Designing a minibinder against a Spirochaetota nucleotidyltransferase domain

A leucine sits in a surface loop of the target, with a pair of aspartates just before it and a proline and a tyrosine just beyond. It marks our site on a polymerase beta nucleotidyltransferase domain-containing protein from Spirochaetota.

The target sequence is: MKPKPDALDIGLGPGILQKLNGVFVAYEGIEAVVLYGSRAKGTYHAGSDIDITIKGEGITDSLVGKIGEDLDDLLLPYTFDISSWARIDNAELRGHIERVGIVIYQKS

The starting design, a minibinder of 77 residues, is: SLKEELENILAAFIKKVGRRALKKHTKEEKDKFFDEAEENLYEFFTTYMITAGAYSEELLEELRQKLEKFREEAMKQ

This is the structural model for those sequences.
């Protein structure tokens, strides 16, 4: 398990990770949230998405949608790309996430 | 350009804030909502500019003024 990153290491402002985790903790089914893509690789720019995939039980498309609405309600000028880990079928994408993914939330 | 990119991000953010502001019914609710939105926007723009190695107080102030103008118009409703 990778240690939690400093927010500036992935191009986020102070306290942003805390705000995101406040959303995730409300959902008992979420076991972990994994950041991937350009922010995880350190190749991002300001407009880069926050690419996250959610590990856990019962992470349906409907739940992903609800989580997305809650993140949108935080009033952050970031764009989120949210998926369920269990529902990702693309082997190249899964390999990418396994190689570069950073756990930003872990259920205690 | 950096300025164009940040202006596009601000425009999208203003649309998001506008949609959420329509759900608020009191001046106090709208004020708290906009205070939070402005704080988040400043943190984002500051982080972006520092990360890009191109921090500019002048650009940050221009972007702040655009959000403040939107807030003034929204608060008239």
């Amino acid at each position: 398990m990778k240690p939690k990153p400093d927010a500036l290491d992935i191009g986020l402002g102070p306290g942003i990770l805390q705000k995101l985790n406040g959303v995730f903790v409300a959902y008992e089914g979420i076991e972990a949230v994994v950041l991937y893509g350009s922010r995880a690789k350190g190749t991002y720019h300001a407009g880069s998405d926050i690419d996250i995939t959610i590990k856990g039980e019962g992470i349906t498309d409907s739940l992903v949608g609800k989580i997305g609405e809650d993140l949108d309600d935080l009033l952050l000028p970031y764009t989120f790309d949210i998926s369920s880990w269990a529902r990702i079928d693309n082997a190249e994408l899964r390999g990418h996430i396994e190689r570069v993914g950073i756990v930003i939330y872990q259920k205690s | 350009s950096l300025k164009e990119e940040l202006e596009n991000i601000l425009a999208a953010f203003i649309k998001k804030v506008g949609r959420r502001a329509l759900k608020k019914h009191t001046k106090e609710e709208k004020d708290k909502f906009f205070d939070e939105a402005e704080e988040n926007l400043y943190e984002f723009f500051t982080t972006y500019m520092i990360t890009a190695g191109a921090y500019s107080e002048e650009l940050l102030e221009e972007l702040r003024q655009k959000l403040e103008k939107f807030r003034e118009e929204a608060m008239k409703q």

Nothing here is measured at the bench: structures and changes in binding are all computed predictions.

That leucine is Leu75. The binder's first helix faces the target from Asp72 to Pro77, while its second meets the same loop and reaches toward target Leu12, Lys19 and Ala46. Each mutant is compared with the parent sequence, meaning the best design so far.

Binder Asn40, in the second helix, hydrogen-bonds to target Lys19 and the backbone of Leu74 and Leu75, and rests against Leu76. What does N40F do? It is predicted to diminish binding, so asparagine stays. The mutant cannot be placed on the target with confidence, leaving no new contacts to describe. A likely cause is that a phenyl ring cannot supply the amide's hydrogen bonds.

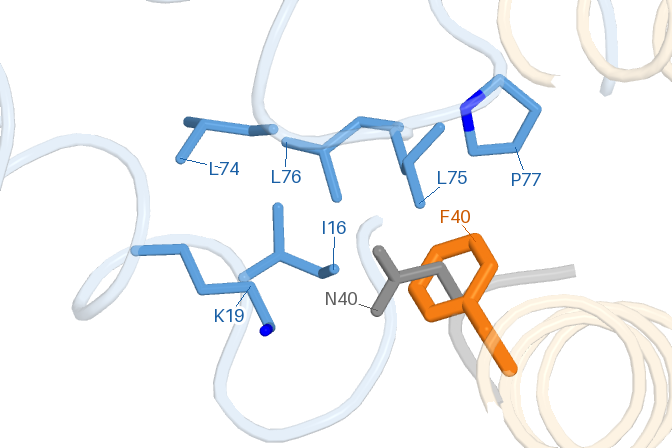
N40F, with the old side chain gray, the new one orange, and target residues including Lys19, Leu74, Leu75 and Leu76 blue. In every panel, a dashed line is a polar contact in that particular model; some don't hold up in repeat predictions, and the text doesn't count them.

Further along that helix, binder Phe44 lies against target Pro77 and Tyr78. How does the larger ring of F44W fare? Predicted binding is about the same, and the parent sequence stands. Tryptophan touches the same partners while a few contacts shift elsewhere, so the extra aromatic surface seems to add little.

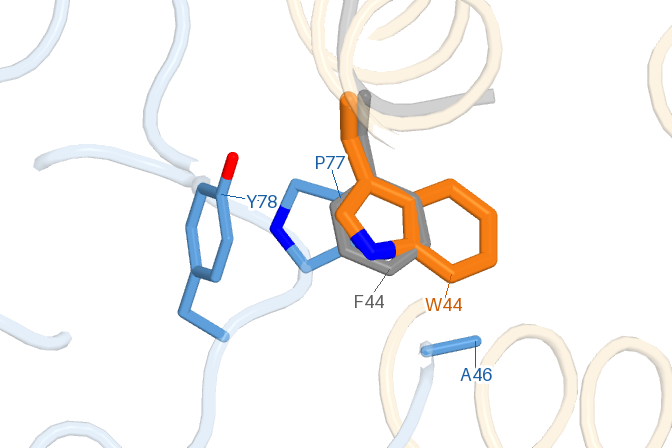
F44W beside target Ala46, Pro77 and Tyr78.

Binder Phe33, also in the second helix, presses on target Leu75. What happens when F33V shrinks it? The replacement is predicted to boost binding and is carried forward. Valine only grazes Leu75, but binder Glu5 gains a hydrogen bond to the backbone of target Ala46, and binder Lys16 to that of Asp72. Binder Arg20 loses its salt bridge to Asp72. Removing bulk may let the binder settle differently along the site.

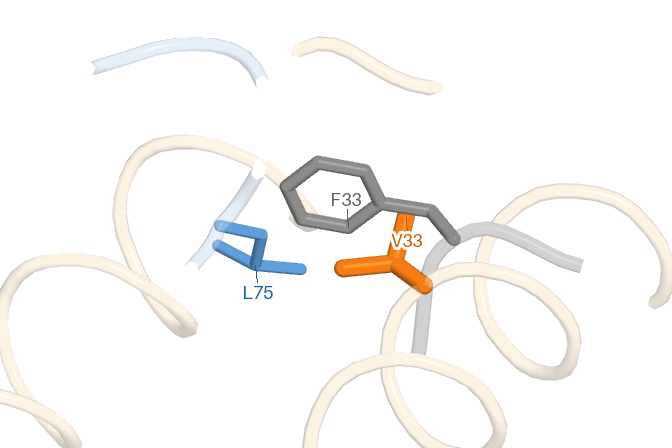
F33V next to target Leu75.

In the first helix, binder Arg20 forms a salt bridge with target Asp73, hydrogen-bonds to the backbone of Asp72 and Asp73, and touches Asp73 and Leu75. What would you expect from R20H? The prediction is essentially unchanged, and arginine remains. Histidine still touches Asp73 and Leu75 and hydrogen-bonds to Asp72, while binder Arg19 gains a salt bridge to Asp72. These gains plausibly offset what arginine provided.

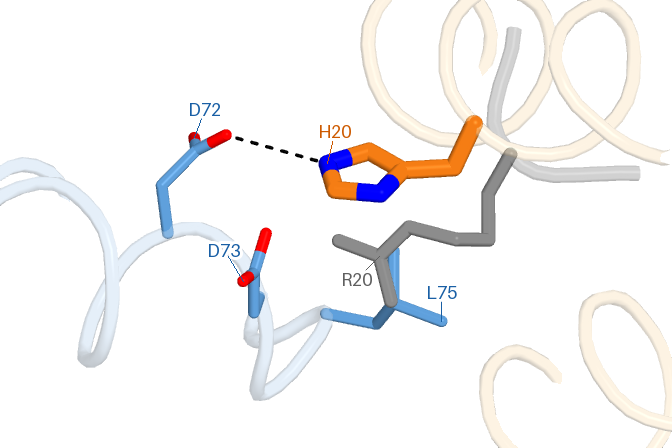
R20H among target Asp72, Asp73 and Leu75.

Binder Thr47, in the second helix, meets target Gly11 and Leu12. How does T47P turn out? It is predicted to diminish binding sharply and is dropped. Proline holds no lasting contact with the target, and even distant binder Glu5 loses its hold on target Ala46 and Gly47. Proline lacks the backbone hydrogen that a helix uses in its own bonding, so it probably distorts the helix.

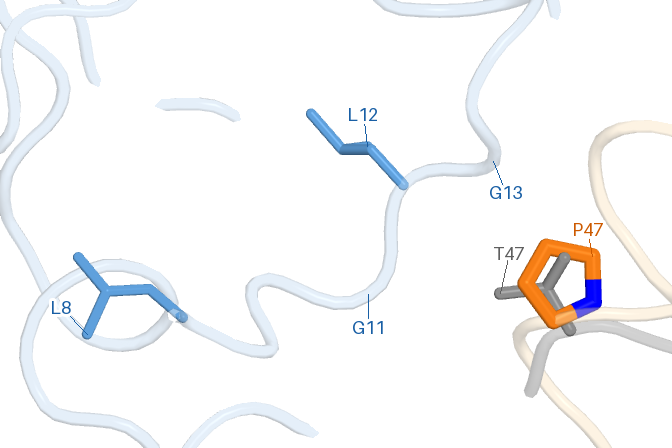
T47P near target Leu8, Gly11, Leu12 and Gly13.

Next door, binder Tyr48 lies against target Tyr44, His45 and Ala46 and hydrogen-bonds to the Ala46 backbone. What follows from Y48M? A boost in binding is predicted, and methionine enters the parent sequence. It touches target Gly11 and Ala46, giving up the hydrogen bond. A flexible, nonpolar chain may fit between these loops more easily than a rigid ring.

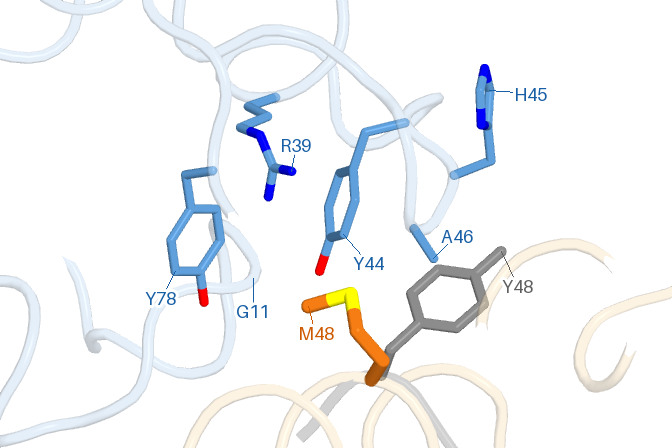
Y48M with target residues including Gly11, Tyr44, His45 and Ala46.

With Met48 in place, binder Arg20 still has its salt bridge to target Asp73 and its hydrogen bonds to the backbone of both aspartates. What does R20H do in this setting? It leaves predicted binding about level and is not kept. Histidine hydrogen-bonds to Asp72 and touches Asp72, Asp73 and Leu75, apparently an even exchange for the charge pair.

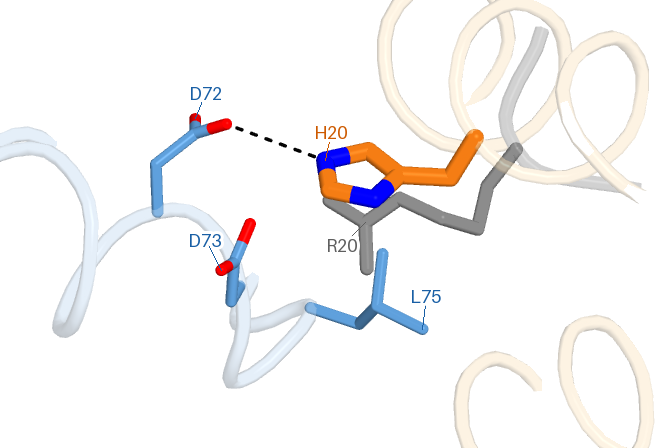
R20H facing target Asp72, Asp73 and Leu75.

Binder Leu6, early in the first helix, only brushes target Ala46. Where does L6V take us? This mutant is predicted to diminish binding greatly, so leucine stays. Valine makes no consistent target contact, and binder Glu5 and Ile9 lose their packing against target His45 and Ala46, respectively. Leucine's own faint contact cannot explain so large an effect. It may support the binder's fold, which the shorter valine, less suited to helices, could unsettle.

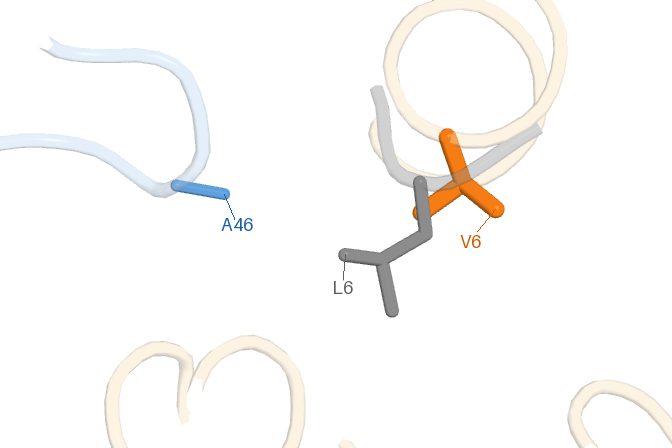
L6V near target Ala46.

Binder Val33 skims target Leu75. What if V33T swaps one of its methyl groups for a hydroxyl? Predicted binding hardly moves, and valine is retained. Threonine skims Leu75 just as lightly. The two residues have nearly the same shape, which suggests that size matters more than polarity here.

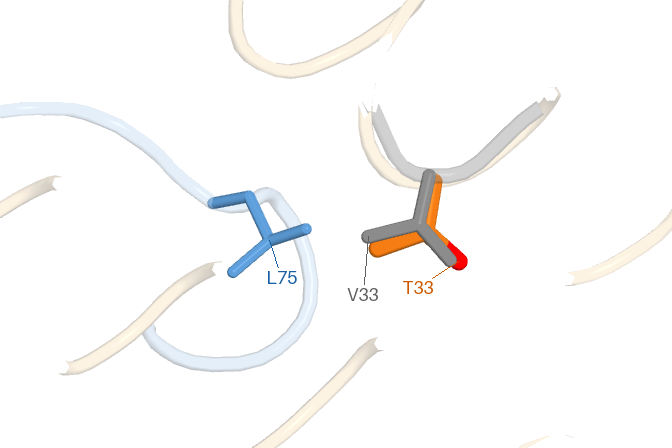
V33T beside target Leu75.

Binder Met48 touches target Gly11 and Ala46. How does M48I, another nonpolar side chain of similar size, compare? It is predicted to diminish binding, and methionine holds its place. Isoleucine keeps Ala46 but no longer reaches Gly11. Because it branches close to the backbone, it probably lacks the reach and flexibility that suit this spot.

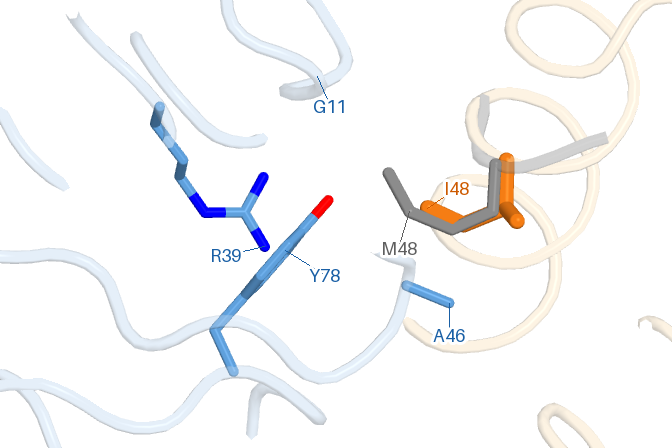
M48I among target Gly11, Arg39, Ala46 and Tyr78.

Return to binder Val33 and its glancing contact with target Leu75. What does V33F do now that the binder carries Met48? Restoring the ring is predicted to diminish binding, so valine stays. Phenylalanine presses on Leu75 again, but binder Lys16 and Val17 lose contact with that leucine. The ring may gain its own contact at the first helix's expense, in keeping with the earlier comparison.

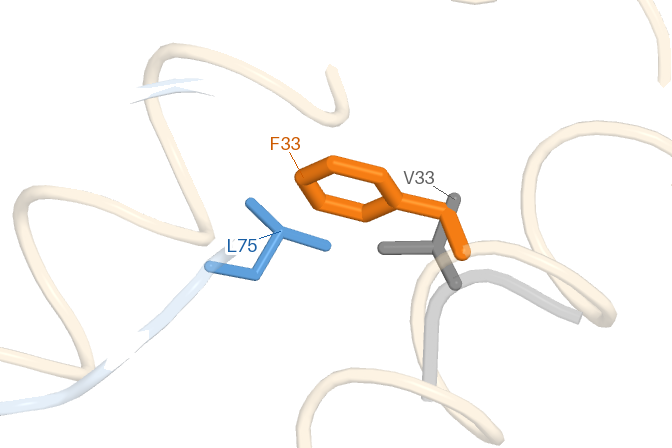
V33F next to target Leu75.

Binder Phe44 still rests on target Pro77 and Tyr78. What comes of F44S, which puts a small polar residue there? The replacement is predicted to boost binding and joins the parent sequence. Serine touches both of the same residues. Elsewhere, amid some losses, binder Ile9 reaches target Gly47, binder Glu36 reaches Leu75, and binder Lys16 hydrogen-bonds to the Leu76 backbone. Since tryptophan and phenylalanine perform alike, perhaps either ring prevents a closer fit that serine allows.

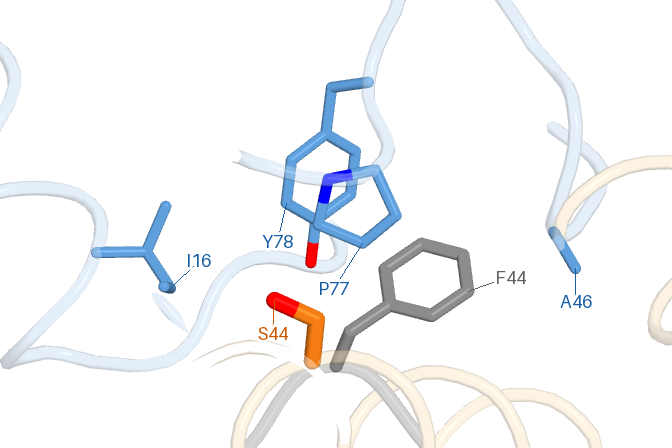
F44S with target Ile16, Ala46, Pro77 and Tyr78.

In this parent sequence, binder Arg20 hydrogen-bonds to the backbone of target Asp73 and touches Asp73 and Leu75. What is your guess for R20H here? This time it is predicted to boost binding, and histidine is adopted. It hydrogen-bonds to Asp72 and lies against Asp72, Asp73 and Leu75, while binder Lys16 gains packing against Asp72. Arginine has no salt bridge to surrender in this background, which may be why the same replacement now pays.

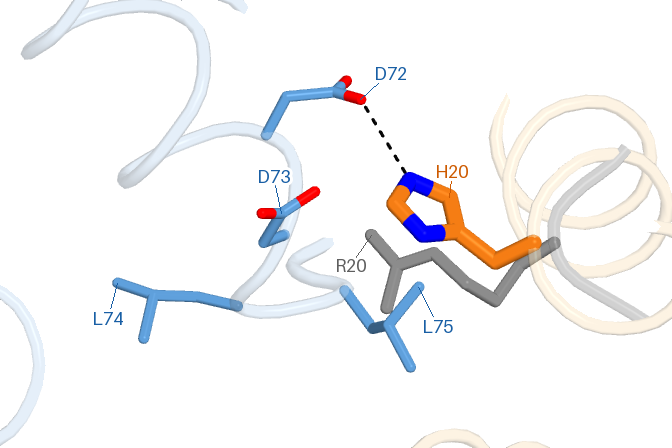
R20H alongside target Asp72, Asp73, Leu74 and Leu75.

One helical turn away, binder Lys16 forms a salt bridge with target Asp72, hydrogen-bonds to the Leu76 backbone and lies along Asp72 and Leu75. What is the effect of K16L? Binding is predicted to diminish steeply, and lysine is kept. Leucine touches Leu75 and Leu76 but makes neither polar interaction. Lysine probably suits this mixed surface because it offers both a greasy stem and a charged tip.

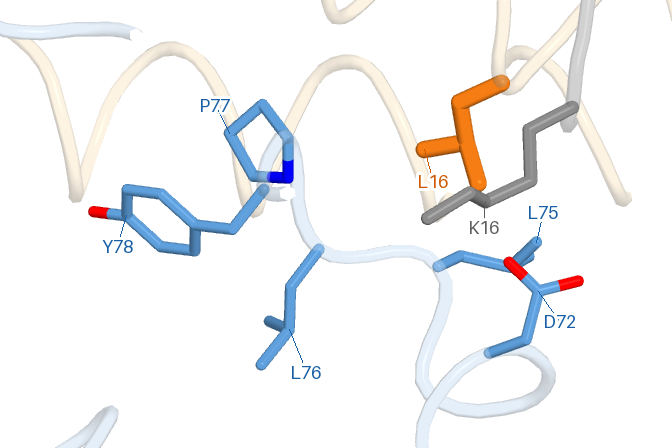
K16L with target residues including Asp72, Leu75 and Leu76.

Back in the second helix, binder Thr47 sits against target Gly11 and Leu12. How about T47I? No appreciable change in binding is predicted, and threonine remains. Isoleucine touches only Leu12, while binder Glu43 trades a hydrogen bond to the backbone of target Gly15 for a salt bridge with Lys19. The hydroxyl seems dispensable, supporting the idea that proline's trouble lies in the backbone.

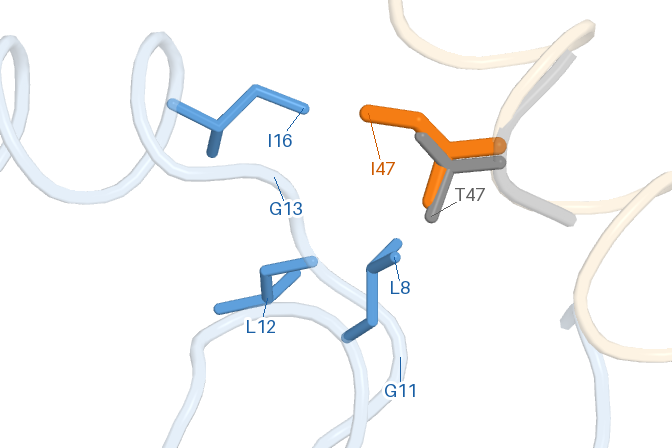
T47I near target residues including Gly11, Leu12 and Ile16.

Binder Glu36, in the same helix, leans on target Leu75. What does E36I make of that contact? Predicted binding holds steady, and the replacement is set aside. Isoleucine also leans on Leu75, and binder Glu43 gains a salt bridge to target Lys19. Glutamate's carbon stem may already provide all the packing this position can use.

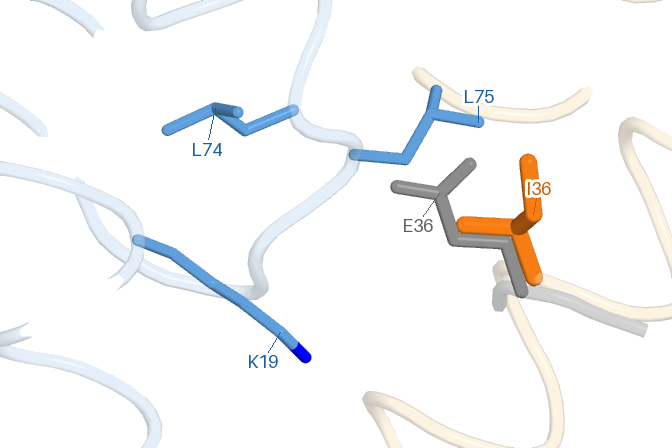
E36I beside target Lys19, Leu74 and Leu75.

Binder Asn40 still touches target Leu76 and hydrogen-bonds to Lys19 and the backbone of Leu74 and Leu75. What happens with N40V, a compact nonpolar replacement? It is predicted to diminish binding and is not taken up. Valine contacts Leu76 and Pro77, but the hydrogen bonds are gone. With both a small and a large nonpolar residue falling short, lost polar bonding is a likelier explanation than size alone.

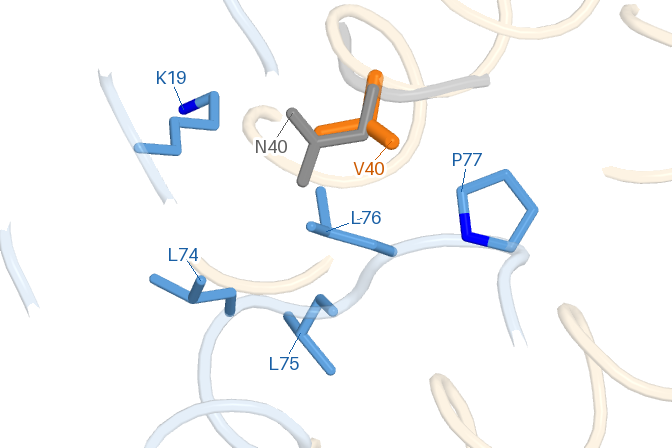
N40V among target Lys19, Leu74, Leu75, Leu76 and Pro77.

The best design of the series carries R20H, F33V, F44S and Y48M. Together they are predicted to boost binding greatly over the start, and the interface is modelled with confidence.

Its sequence is: SLKEELENILAAFIKKVGRHALKKHTKEEKDKVFDEAEENLYESFTTMMITAGAYSEELLEELRQKLEKFREEAMKQ

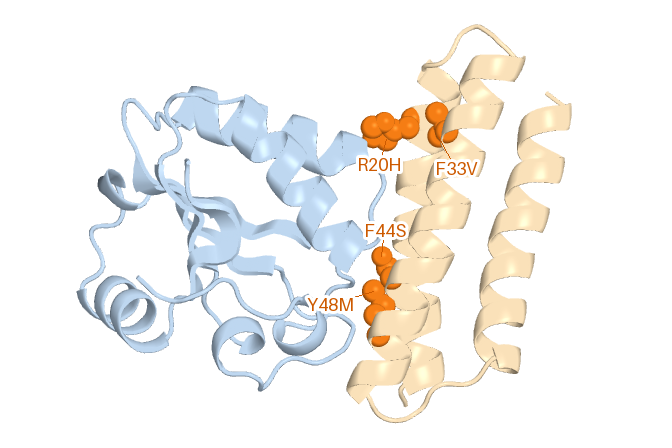
The whole final complex, with the target pale blue, the binder pale orange, and side chains that differ from the start as orange spheres.

So what does this target want from a binder? The predictions favor polar anchors around the target's nonpolar stretch from Leu75 to Pro77. Binder Lys16 supplies a positive charge for target Asp72, and binder Asn40 an amide for target Lys19 and the loop backbone. Binder Phe13 covers that stretch, and binder Glu5 and Ile9 meet the loop around target Ala46, though these positions are never varied.

Around the anchors, the predictions favor a small residue at binder position 33, a flexible methionine at 48, and serine at 44, which hydrogen-bonds to target Tyr78 in the final model. Histidine at 20 comes out ahead only once those are in place. Binder positions 36 and 47 accept isoleucine without gain. The predictions argue against nonpolar replacements at 16 or 40, bulky rings at 33 or 44, isoleucine at 48, proline at 47, and shortening Leu6 to valine, however little of the target that leucine touches.